The target is the mercuric ion binding protein from Acetobacteraceae.

Its sequence: MKPITRLAAALGLVLATGTMASAAEQMATLEVQNVSCVTCAPIVKRTLTRVPGVSRVAVTEGNGTATATVTFDTAKADVAALVQATTNAGFPSRAVQ

Our starting antibody Fv, numbered sequentially along each chain: VH: QVQLVQSGAEVKKPGSSVKVSCKASGGTFRNYNFSWVRQAPGQGLEWMGWIIILAGFTNYAQKFQGRVIITADESSNTAYMELNSLKSEDTAVYYCAKRQLLSNILEGVGEFTYMLIWGQGTMVTVSS VL: DIVLTQTPLSLPVSLGDQASISCRSSQSLVDFNGNTNLHWYLQKPGQSPKLLIYKVSNRFSGVPDRFSGSGSGTDFTLKISRVEAEDLGVYFCSQDIPFRPTTFGAGTKLELK

The predicted pose of the binder on its target:
């Protein structure tokens, strides 16, 4: 068992200040697996960009993986929807806290 | 349960084009990935290409590059394969096939490594 | 491209016989997740192909247990312990490594002697 259970709570506090917008945007970081081909990162980016509510996607490749940074409207999407989209396209992912 | 129903048989002249449709029922269409496979009379199976609908991304077999266009229309839950500049050797049954995805995303592994569900096939005959 | 070589191309049998079909790959079919992407399909006369075995040895739902798949590396085998009339047709092996071109073996026609 890993001692990672409580780090997610600290990131939530940063979002409580400074926004008065009618739309709540948040940023999520995903660790994306199966990124092992020349076209894989572009496919991940296009898949995430096409999720309703996503406004920005940045993908940085690693060794057989990628890190995807996704900005989205919390009224239209959530992290589970982002993970589902990449997984359905053949790229399992998880949120990184 | 997903079912795939393809458009009817077609007779075409050389140099023309054909567009075969594959209508899906059941499930959530935008999550589907399709392959198109053809089979000439008395011959084996020949992969033509696939599409990842969520990404709007296609990959074509080298033999068909420049002649094949694979698309999907989410409003009608229909995938299409268009083959241009038809020749007599393009006479074949054309199949669409839905690739299998993992049903449980909590495993963290998305697999669509086999063609689980095939349409009934569409005979395309190219003759002068 | 990955080439799949099936042998034999024709396999005449009597009902009740054991049948064995080989598929050899020109290169490894293991993806980076450790899955071996070798599958078997049966095409009965006048029908579309149907999945029998996925990932080497997993029988698809509803496939009788007289069908079994095995193999590793580049050498794979489909066995039918007792051939029944409904088993006649053409058997294809297939590889489908994610995001790469799909390829098929040439097929093995299982037919009555």
């Amino acid at each position: 068992m890993k001692p990672i259970t409580r780090l997610a709570a600290a990131l939530g506090l940063v979002l409580a200040t400074g926004t008065m917008a009618s739309a709540a945007e948040q940023m999520a970081t995903l660790e994306v697996q199966n990124v092992s081909c020349v076209t894989c990162a572009p496919i991940v980016k296009r898949t995430l960009t096409r999720v309703p509510g996503v406004s920005r996607v940045a993908v940085t490749e690693g060794n057989g993986t990628a890190t995807a940074t996704v900005t989205f409207d919390t009224a239209k999407a959530d992290v589970a929807a982002l993970v589902q989209a990449t997984t359905n396209a053949g790229f399992p992912s998880r949120a990184v806290q | 349960q997903v079912q795939l129903v393809q458009s009817g048989a077609e007779v075409k002249k050389p140099g023309s084009s054909v567009k075969v449709s594959c209508k899906a029922s059941g499930g959530t269409f935008r999550n589907y990935n399709f392959s198109w496979v053809r089979q000439a009379p008395g011959q084996g199976l020949e992969w033509m290409g696939w599409i990842i609908i969520l990404a709007g991304f296609t990959n074509y077999a080298q033999k068909f590059q420049g002649r094949v266009i694979i698309t999907a229309d989410e409003s009608s839950n229909t995938a299409y394969m268009e083959l241009n500049s038809l020749k007599s050797e393009d006479t074949a049954v054309y199949y669409c096939a839905k690739r299998q995805l993992l049903s449980n995303i909590l495993e963290g592994v998305g697999e669509f490594t086999y063609m689980l569900i095939w349409g009934q096939g569409t005979m395309v005959t190219v003759s002068s | 491209d990955i080439v799949l070589t099936q042998t034999p191309l024709s396999l005449p049998v009597s009902l009740g016989d054991q049948a064995s079909i080989s598929c050899r790959s020109s290169q490894s079919l293991v993806d980076f997740n450790g899955n071996t992407n070798l599958h078997w399909y049966l095409q009965k006369p006048g029908q579309s192909p149907k999945l029998l075995i996925y990932k080497v040895s997993n029988r698809f739902s509803g496939v009788p247990d007289r069908f079994s798949g095995s193999g590793s590396g580049t050498d794979f085998t489909l066995k039918i312990s007792r051939v029944e009339a409904e088993d006649l047709g053409v058997y294809f092996c297939s590889q489908d490594i994610p995001f790469r071109p799909t390829t098929f073996g040439a097929g093995t026609k299982l037919e009555l002697k």

Every structure here is computed, and every effect comes from a model's rating of the predicted interface, with nothing measured.

## Round 1: Heavy-chain 53

We begin with lysine in place of heavy-chain Ile53, in CDR-H2, and it is predicted to be damaging. A branched hydrophobic side chain becomes long and positively charged. Neither version can be placed reliably on the target, so contacts offer no explanation, and the starting design remains the running best.

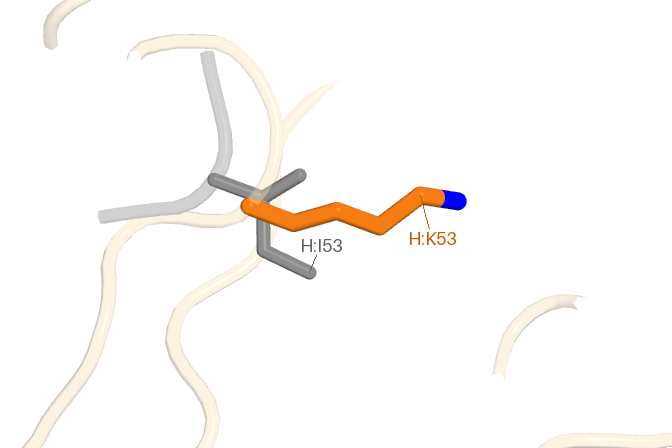
Lysine in place of heavy-chain Ile53, with the old side chain gray and the new one orange; target residues, when near enough to appear in a close-up, are blue. Only one of the repeated predictions is pictured each time, with dashes for its possible hydrogen bonds; the text counts only contacts that most of the models share.

## Round 2: Heavy-chain 53 and 105

Next come arginine in place of heavy-chain Ile53 and glutamate in place of heavy-chain Ile105. The pair is predicted to be damaging. Both mutations trade hydrocarbon for charge, but the binding arrangement is still uncertain and we cannot separate their effects.

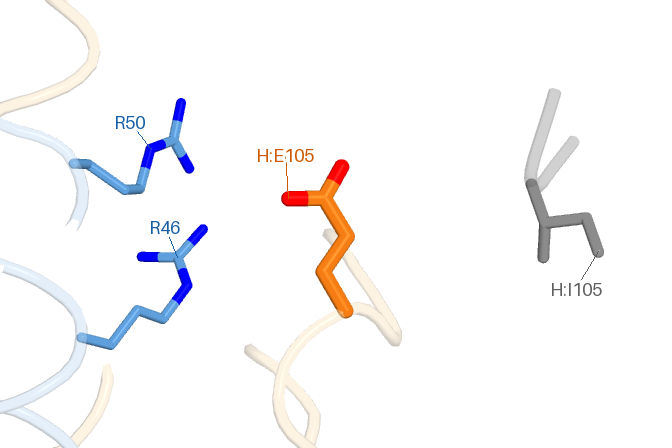
Glutamate in place of heavy-chain Ile105, with target Arg46 and Arg50.

## Round 3: Heavy-chain 105

Glycine in place of heavy-chain Ile105 is predicted to be advantageous, and this becomes the running best. The antibody now settles into a credible position, although the glycine itself makes no lasting contact with the target. Perhaps removing the side chain lets CDR-H3 bend in a way that helps other residues engage.

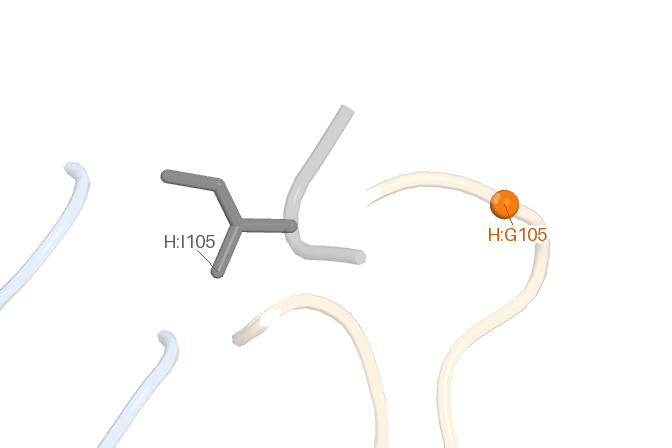
Glycine in place of heavy-chain Ile105.

## Round 4: Light-chain 99

In CDR-L3, isoleucine in place of light-chain Phe99 is predicted to be damaging. The phenylalanine rests against target Cys40, Gly90 and Phe91, and without it the placement becomes unreliable. Both side chains are hydrophobic, which suggests that this patch prefers the reach and flat face of a ring. Phenylalanine stays.

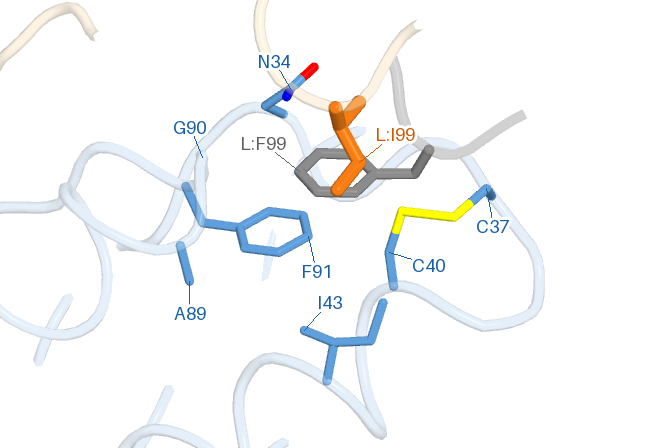
Isoleucine in place of light-chain Phe99, with target residues including Cys37, Cys40, Gly90 and Phe91.

## Round 5: Heavy-chain 57 and 111

Now take valine in place of heavy-chain Phe57 and tryptophan in place of heavy-chain Glu111. Together they are predicted to be severely damaging. Phe57 lies along a target helix at Thr39, Ile43 and Arg46, while Glu111 only grazes target Asn34 and Gly90. The variant has no dependable fit. Valine may cover too little of the helix, or tryptophan may crowd the interface.

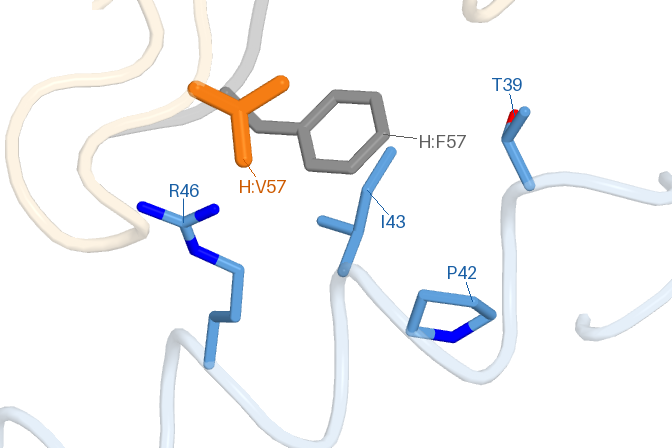
Valine in place of heavy-chain Phe57, with target Thr39, Pro42, Ile43 and Arg46.

## Round 6: CDR-H1 and CDR-H3

The heavy chain receives glycine in place of Asn31, arginine in place of Gly108, aspartate in place of Glu111 and tyrosine in place of Phe112. This set is predicted to be strongly damaging.

Beforehand, Asn31 hydrogen-bonds to target Asn88, and Phe112 covers target Asn88, Ala89 and Gly90; the other two positions merely brush the surface. Afterward, the model cannot place the antibody with confidence. Glycine cannot make a side-chain hydrogen bond, but any of the four could be responsible.

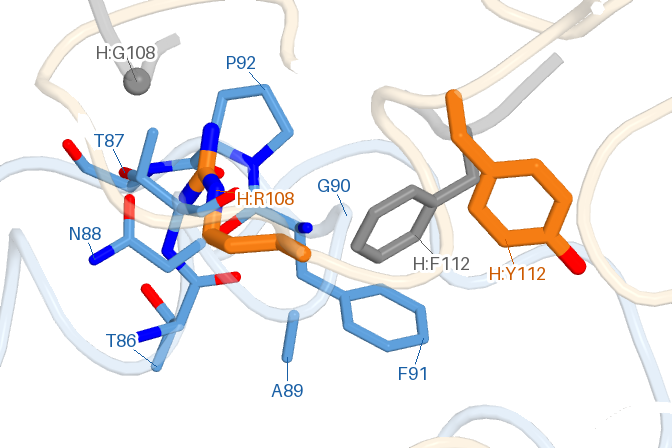
Arginine in place of heavy-chain Gly108 and tyrosine in place of heavy-chain Phe112, with the target stretch from Thr86 to Ser93.

## Round 7: Heavy-chain 113

Valine in place of heavy-chain Thr113 is predicted to be advantageous, and we carry it forward. Neither residue holds a contact with the target, yet exchanging a hydroxyl for a methyl shifts how the antibody sits.

Heavy-chain Asn33 gains a hydrogen bond to the backbone of target Ala89, heavy-chain Phe112 reaches target Pro92, and heavy-chain Leu54 trades target Asn88 for Arg50. Meanwhile, heavy-chain Asn31 loses its hydrogen bond to target Asn88, and heavy-chain Ile52 leaves target Ile43. The benefit looks indirect, possibly through the shape of CDR-H3.

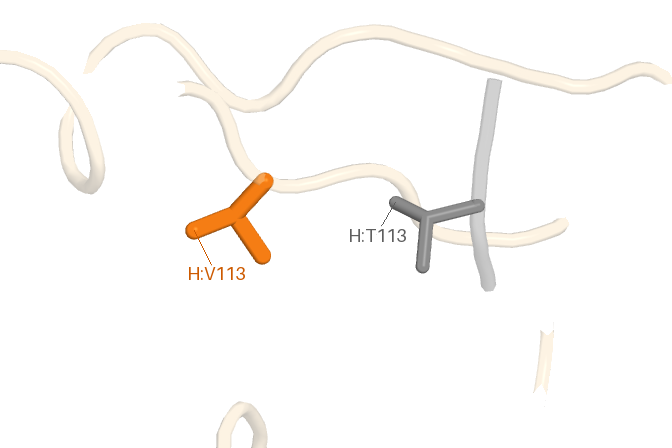
Valine in place of heavy-chain Thr113.

## Round 8: Loops on both chains

Here we have aspartate in place of heavy-chain Asn33, serine in place of heavy-chain Leu54, methionine in place of light-chain Phe32 and serine in place of light-chain Pro98. The result is predicted to be severely damaging.

All four original residues touch the target: Asn33 at Ala89, Leu54 at Thr47 and Arg50, Phe32 at Ser36, Asn63 and Gly64, and Pro98 at Asn34. No convincing complex remains. Lost nonpolar surface is a plausible cause, though no mutation is isolated.

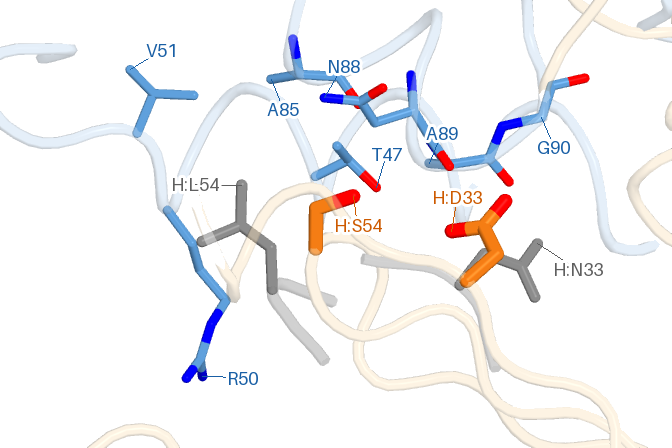
Serine in place of heavy-chain Leu54 and aspartate in place of heavy-chain Asn33, with target residues including Thr47, Arg50 and Ala89.

## Round 9: Across the heavy-chain loops

The heavy chain takes threonine in place of Asn31, isoleucine in place of Leu54, proline in place of Leu101 and phenylalanine in place of Val109. This set is predicted to be strongly advantageous, and all four enter the running best.

Where Val109 has no stable contact, phenylalanine spreads across target Glu31, Gln33, Ser93 and Arg94, on the strands. Thr31 keeps the contact with target Asn88, adds a hydrogen bond to it and reaches target Ala85. Ile54 preserves the contacts with target Thr47 and Arg50, as Pro101 does with target Thr87. Heavy-chain Arg30 also gains a hydrogen bond to the backbone of target Arg50. The broader interface probably helps, but the credit belongs to the group.

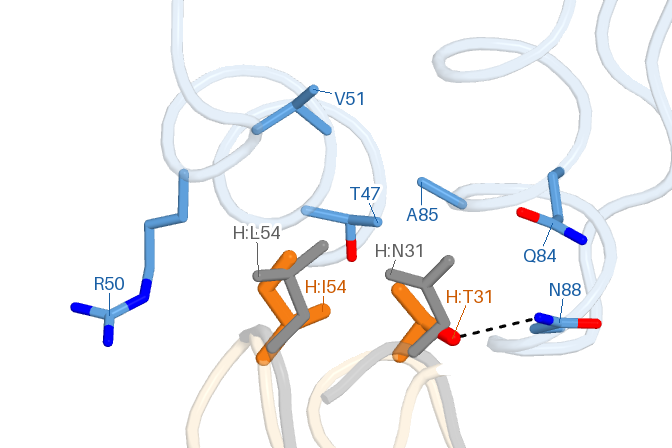
Isoleucine in place of heavy-chain Leu54 and threonine in place of heavy-chain Asn31, with target residues including Thr47, Arg50, Ala85 and Asn88.

## Round 10: Heavy-chain 109

What about glutamate in place of heavy-chain Phe109? It is predicted to be damaging. This position loses its hold on the strands, and a new backbone hydrogen bond between heavy-chain Thr31 and target Ala89 does not compensate. Even polar residues offer carbon surfaces for a ring to lie on, whereas glutamate may prefer water or be repelled by target Glu31.

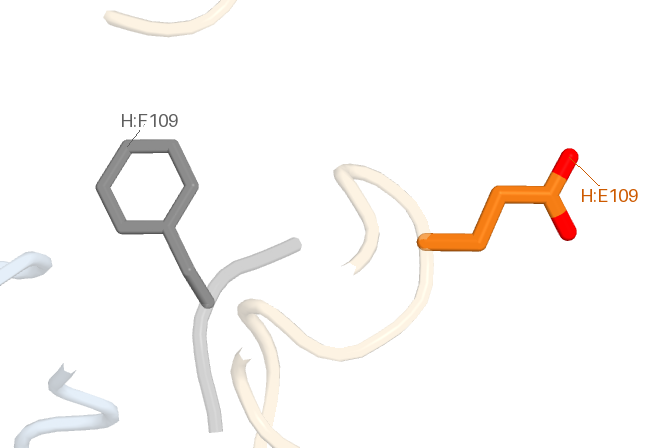
Glutamate in place of heavy-chain Phe109.

## Round 11: Heavy-chain 54 and 101

Tryptophan in place of heavy-chain Ile54, with serine in place of heavy-chain Pro101, is predicted to be very damaging. Ile54 nestles against target Thr47 and Arg50, and Pro101 against target Thr87, but the variant's position is unresolved. Tryptophan may be too bulky beside the helix, or serine may loosen CDR-H3.

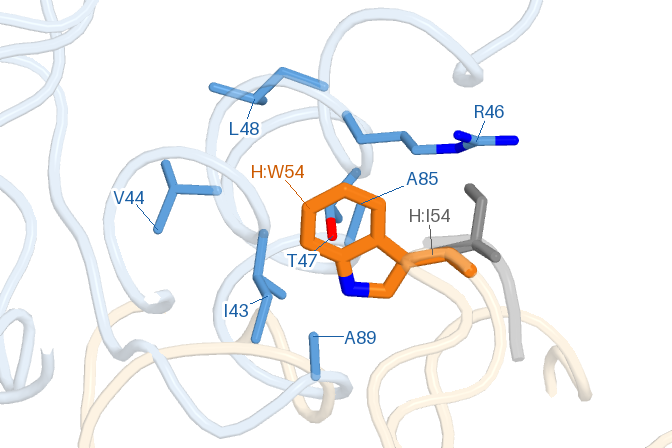
Tryptophan in place of heavy-chain Ile54, with target residues including Ile43, Arg46 and Thr47.

## Round 12: CDR-H2, CDR-H3 and CDR-L1

Consider glutamate in place of heavy-chain Ile54, leucine in place of heavy-chain Phe57, valine in place of heavy-chain Glu111 and histidine in place of light-chain Asn33. The combination is predicted to be severely damaging.

In the running best, Ile54 and Phe57 cover the target helix between Pro42 and Arg50, Glu111 skims target Gln33 and Pro92, and light-chain Asn33 hydrogen-bonds to target Asn34. The variant cannot be positioned reliably. Poorer helix coverage is one possible reason among several.

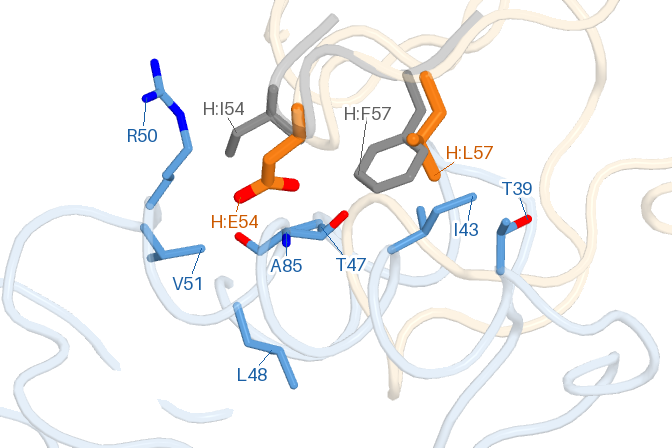
Leucine in place of heavy-chain Phe57 and glutamate in place of heavy-chain Ile54, with target residues including Thr39, Ile43, Thr47 and Arg50.

## Round 13: Heavy-chain 110

Tyrosine in place of heavy-chain Gly110 is predicted to be tolerated, with essentially no change. The glycine's backbone hydrogen bond to target Gln33 gives way to tyrosine leaning on target Thr87, apparently an even trade. The running best keeps glycine.

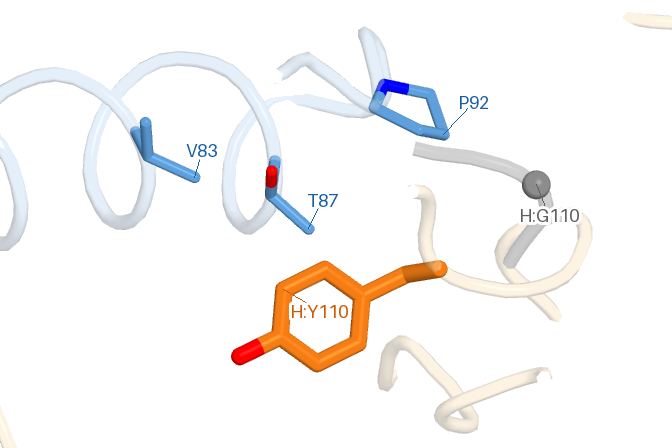
Tyrosine in place of heavy-chain Gly110, with target Val83, Thr87 and Pro92.

## Round 14: Heavy-chain 116

Near the end of CDR-H3, alanine in place of heavy-chain Leu116 is predicted to be strongly damaging. Neither residue consistently touches the target. Elsewhere, heavy-chain Asn33 loses its packing against target Ala89, while heavy-chain Phe112 picks up target Gly90 and light-chain Asn33 picks up target Gln33. These changes do not explain so large a loss; leucine may support the loop from within.

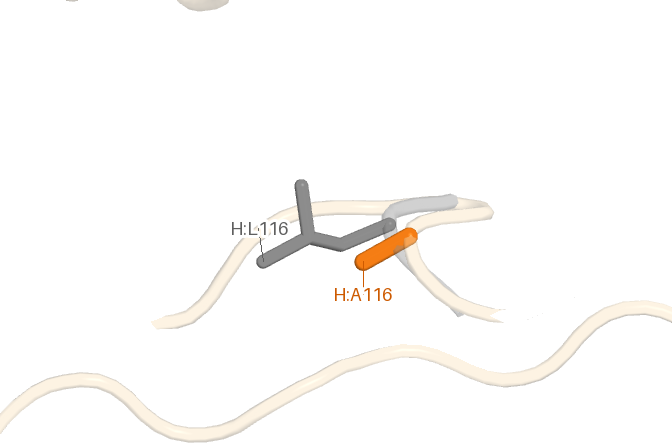
Alanine in place of heavy-chain Leu116.

## Round 15: Heavy-chain 33, 54, 57 and 101

With threonine in place of Asn33, proline in place of Ile54, arginine in place of Phe57 and isoleucine in place of Pro101, this heavy-chain combination is predicted to be very damaging.

The original residues meet target Ala89, Thr87 and the helix from Pro42 to Arg50, and with their replacements no clear arrangement emerges. Proline could distort CDR-H2, and arginine could repel target Arg46, but neither idea is tested alone.

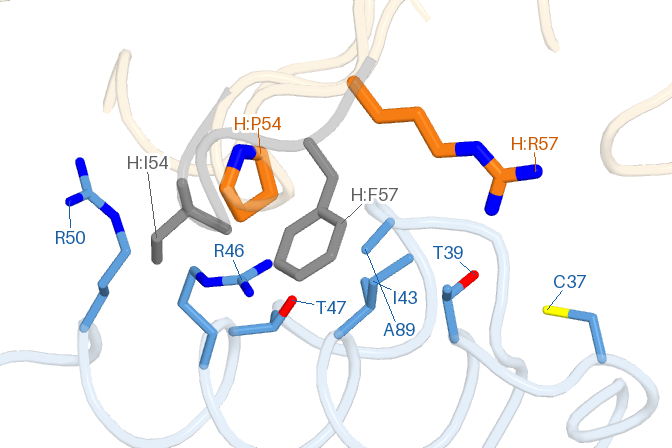
Proline in place of heavy-chain Ile54 and arginine in place of heavy-chain Phe57, with target residues including Ile43, Arg46, Thr47 and Arg50.

## Round 16: Heavy-chain 107 and 110

Serine in place of heavy-chain Glu107, together with tyrosine in place of heavy-chain Gly110, is predicted to be advantageous. Both join the running best.

Position 107 has no persistent target contact before or after. Position 110 gives up its backbone hydrogen bond to target Gln33, and the tyrosine now hydrogen-bonds to target Glu31 and Arg94. Since tyrosine alone is neutral in round 13, serine appears to matter, either by itself or by letting the loop turn the tyrosine toward these charged partners.

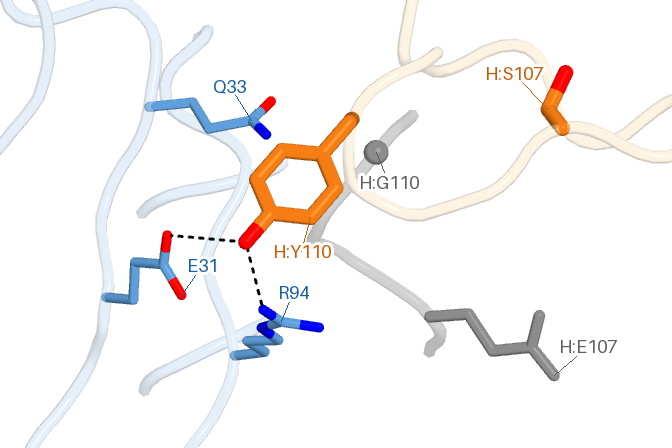
Tyrosine in place of heavy-chain Gly110 and serine in place of heavy-chain Glu107, with target Glu31, Gln33 and Arg94.

## Round 17: Heavy-chain 57

On its own, leucine in place of heavy-chain Phe57 is predicted to be severely damaging. The ring spans target Thr39 and Ile43, while leucine reaches only Ile43. Heavy-chain Ile52 also loses target Ile43, and heavy-chain Phe109 loses target Glu31. The ring therefore seems to steady the wider interface, and its removal may contribute to the losses in rounds 5, 12 and 15.

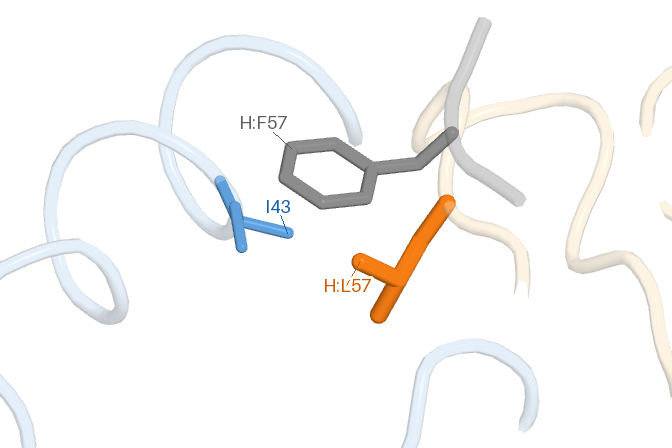
Leucine in place of heavy-chain Phe57, with target Ile43.

## What this target wants

The best design overall comes from round 16 and is predicted to be far better than the start. Its new residues are heavy-chain Thr31, Ile54, Pro101, Gly105, Ser107, Phe109, Tyr110 and Val113.

Its sequence: VH: QVQLVQSGAEVKKPGSSVKVSCKASGGTFRTYNFSWVRQAPGQGLEWMGWIIIIAGFTNYAQKFQGRVIITADESSNTAYMELNSLKSEDTAVYYCAKRQPLSNGLSGFYEFVYMLIWGQGTMVTVSS VL: DIVLTQTPLSLPVSLGDQASISCRSSQSLVDFNGNTNLHWYLQKPGQSPKLLIYKVSNRFSGVPDRFSGSGSGTDFTLKISRVEAEDLGVYFCSQDIPFRPTTFGAGTKLELK

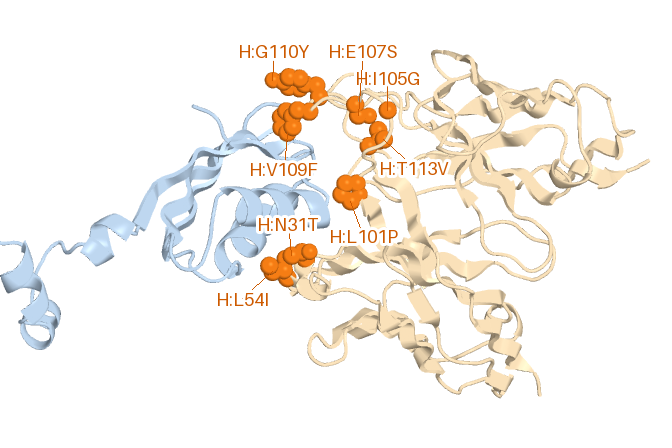
The whole final complex, with the target pale blue, the binder pale orange and side chains that differ from the start as orange spheres.

Above all, the predictions favor aromatic rings on separate patches: heavy-chain Phe57 on the target helix at Thr39 and Ile43, light-chain Phe99 by target Cys37, Cys40 and Phe91, and heavy-chain Phe109 across the target's strands. Each is supported by a single-mutation comparison.

Around them, on less direct evidence, they favor a medium-sized hydrophobic residue at heavy-chain 54, against target Thr47 and Arg50. They also favor neutral hydrogen-bonding side chains: heavy-chain Thr31 for target Asn88, heavy-chain Asn33 for the backbone of target Ala89, and heavy-chain Tyr110, accompanied by Ser107, for target Glu31 and Arg94. Away from the contacts, they prefer glycine at heavy-chain 105, valine at 113 and leucine at 116, probably for the sake of loop shape.

They argue against replacing those phenylalanines with aliphatic or charged side chains, and against trimming heavy-chain Leu116 just because it makes no lasting contact with the target.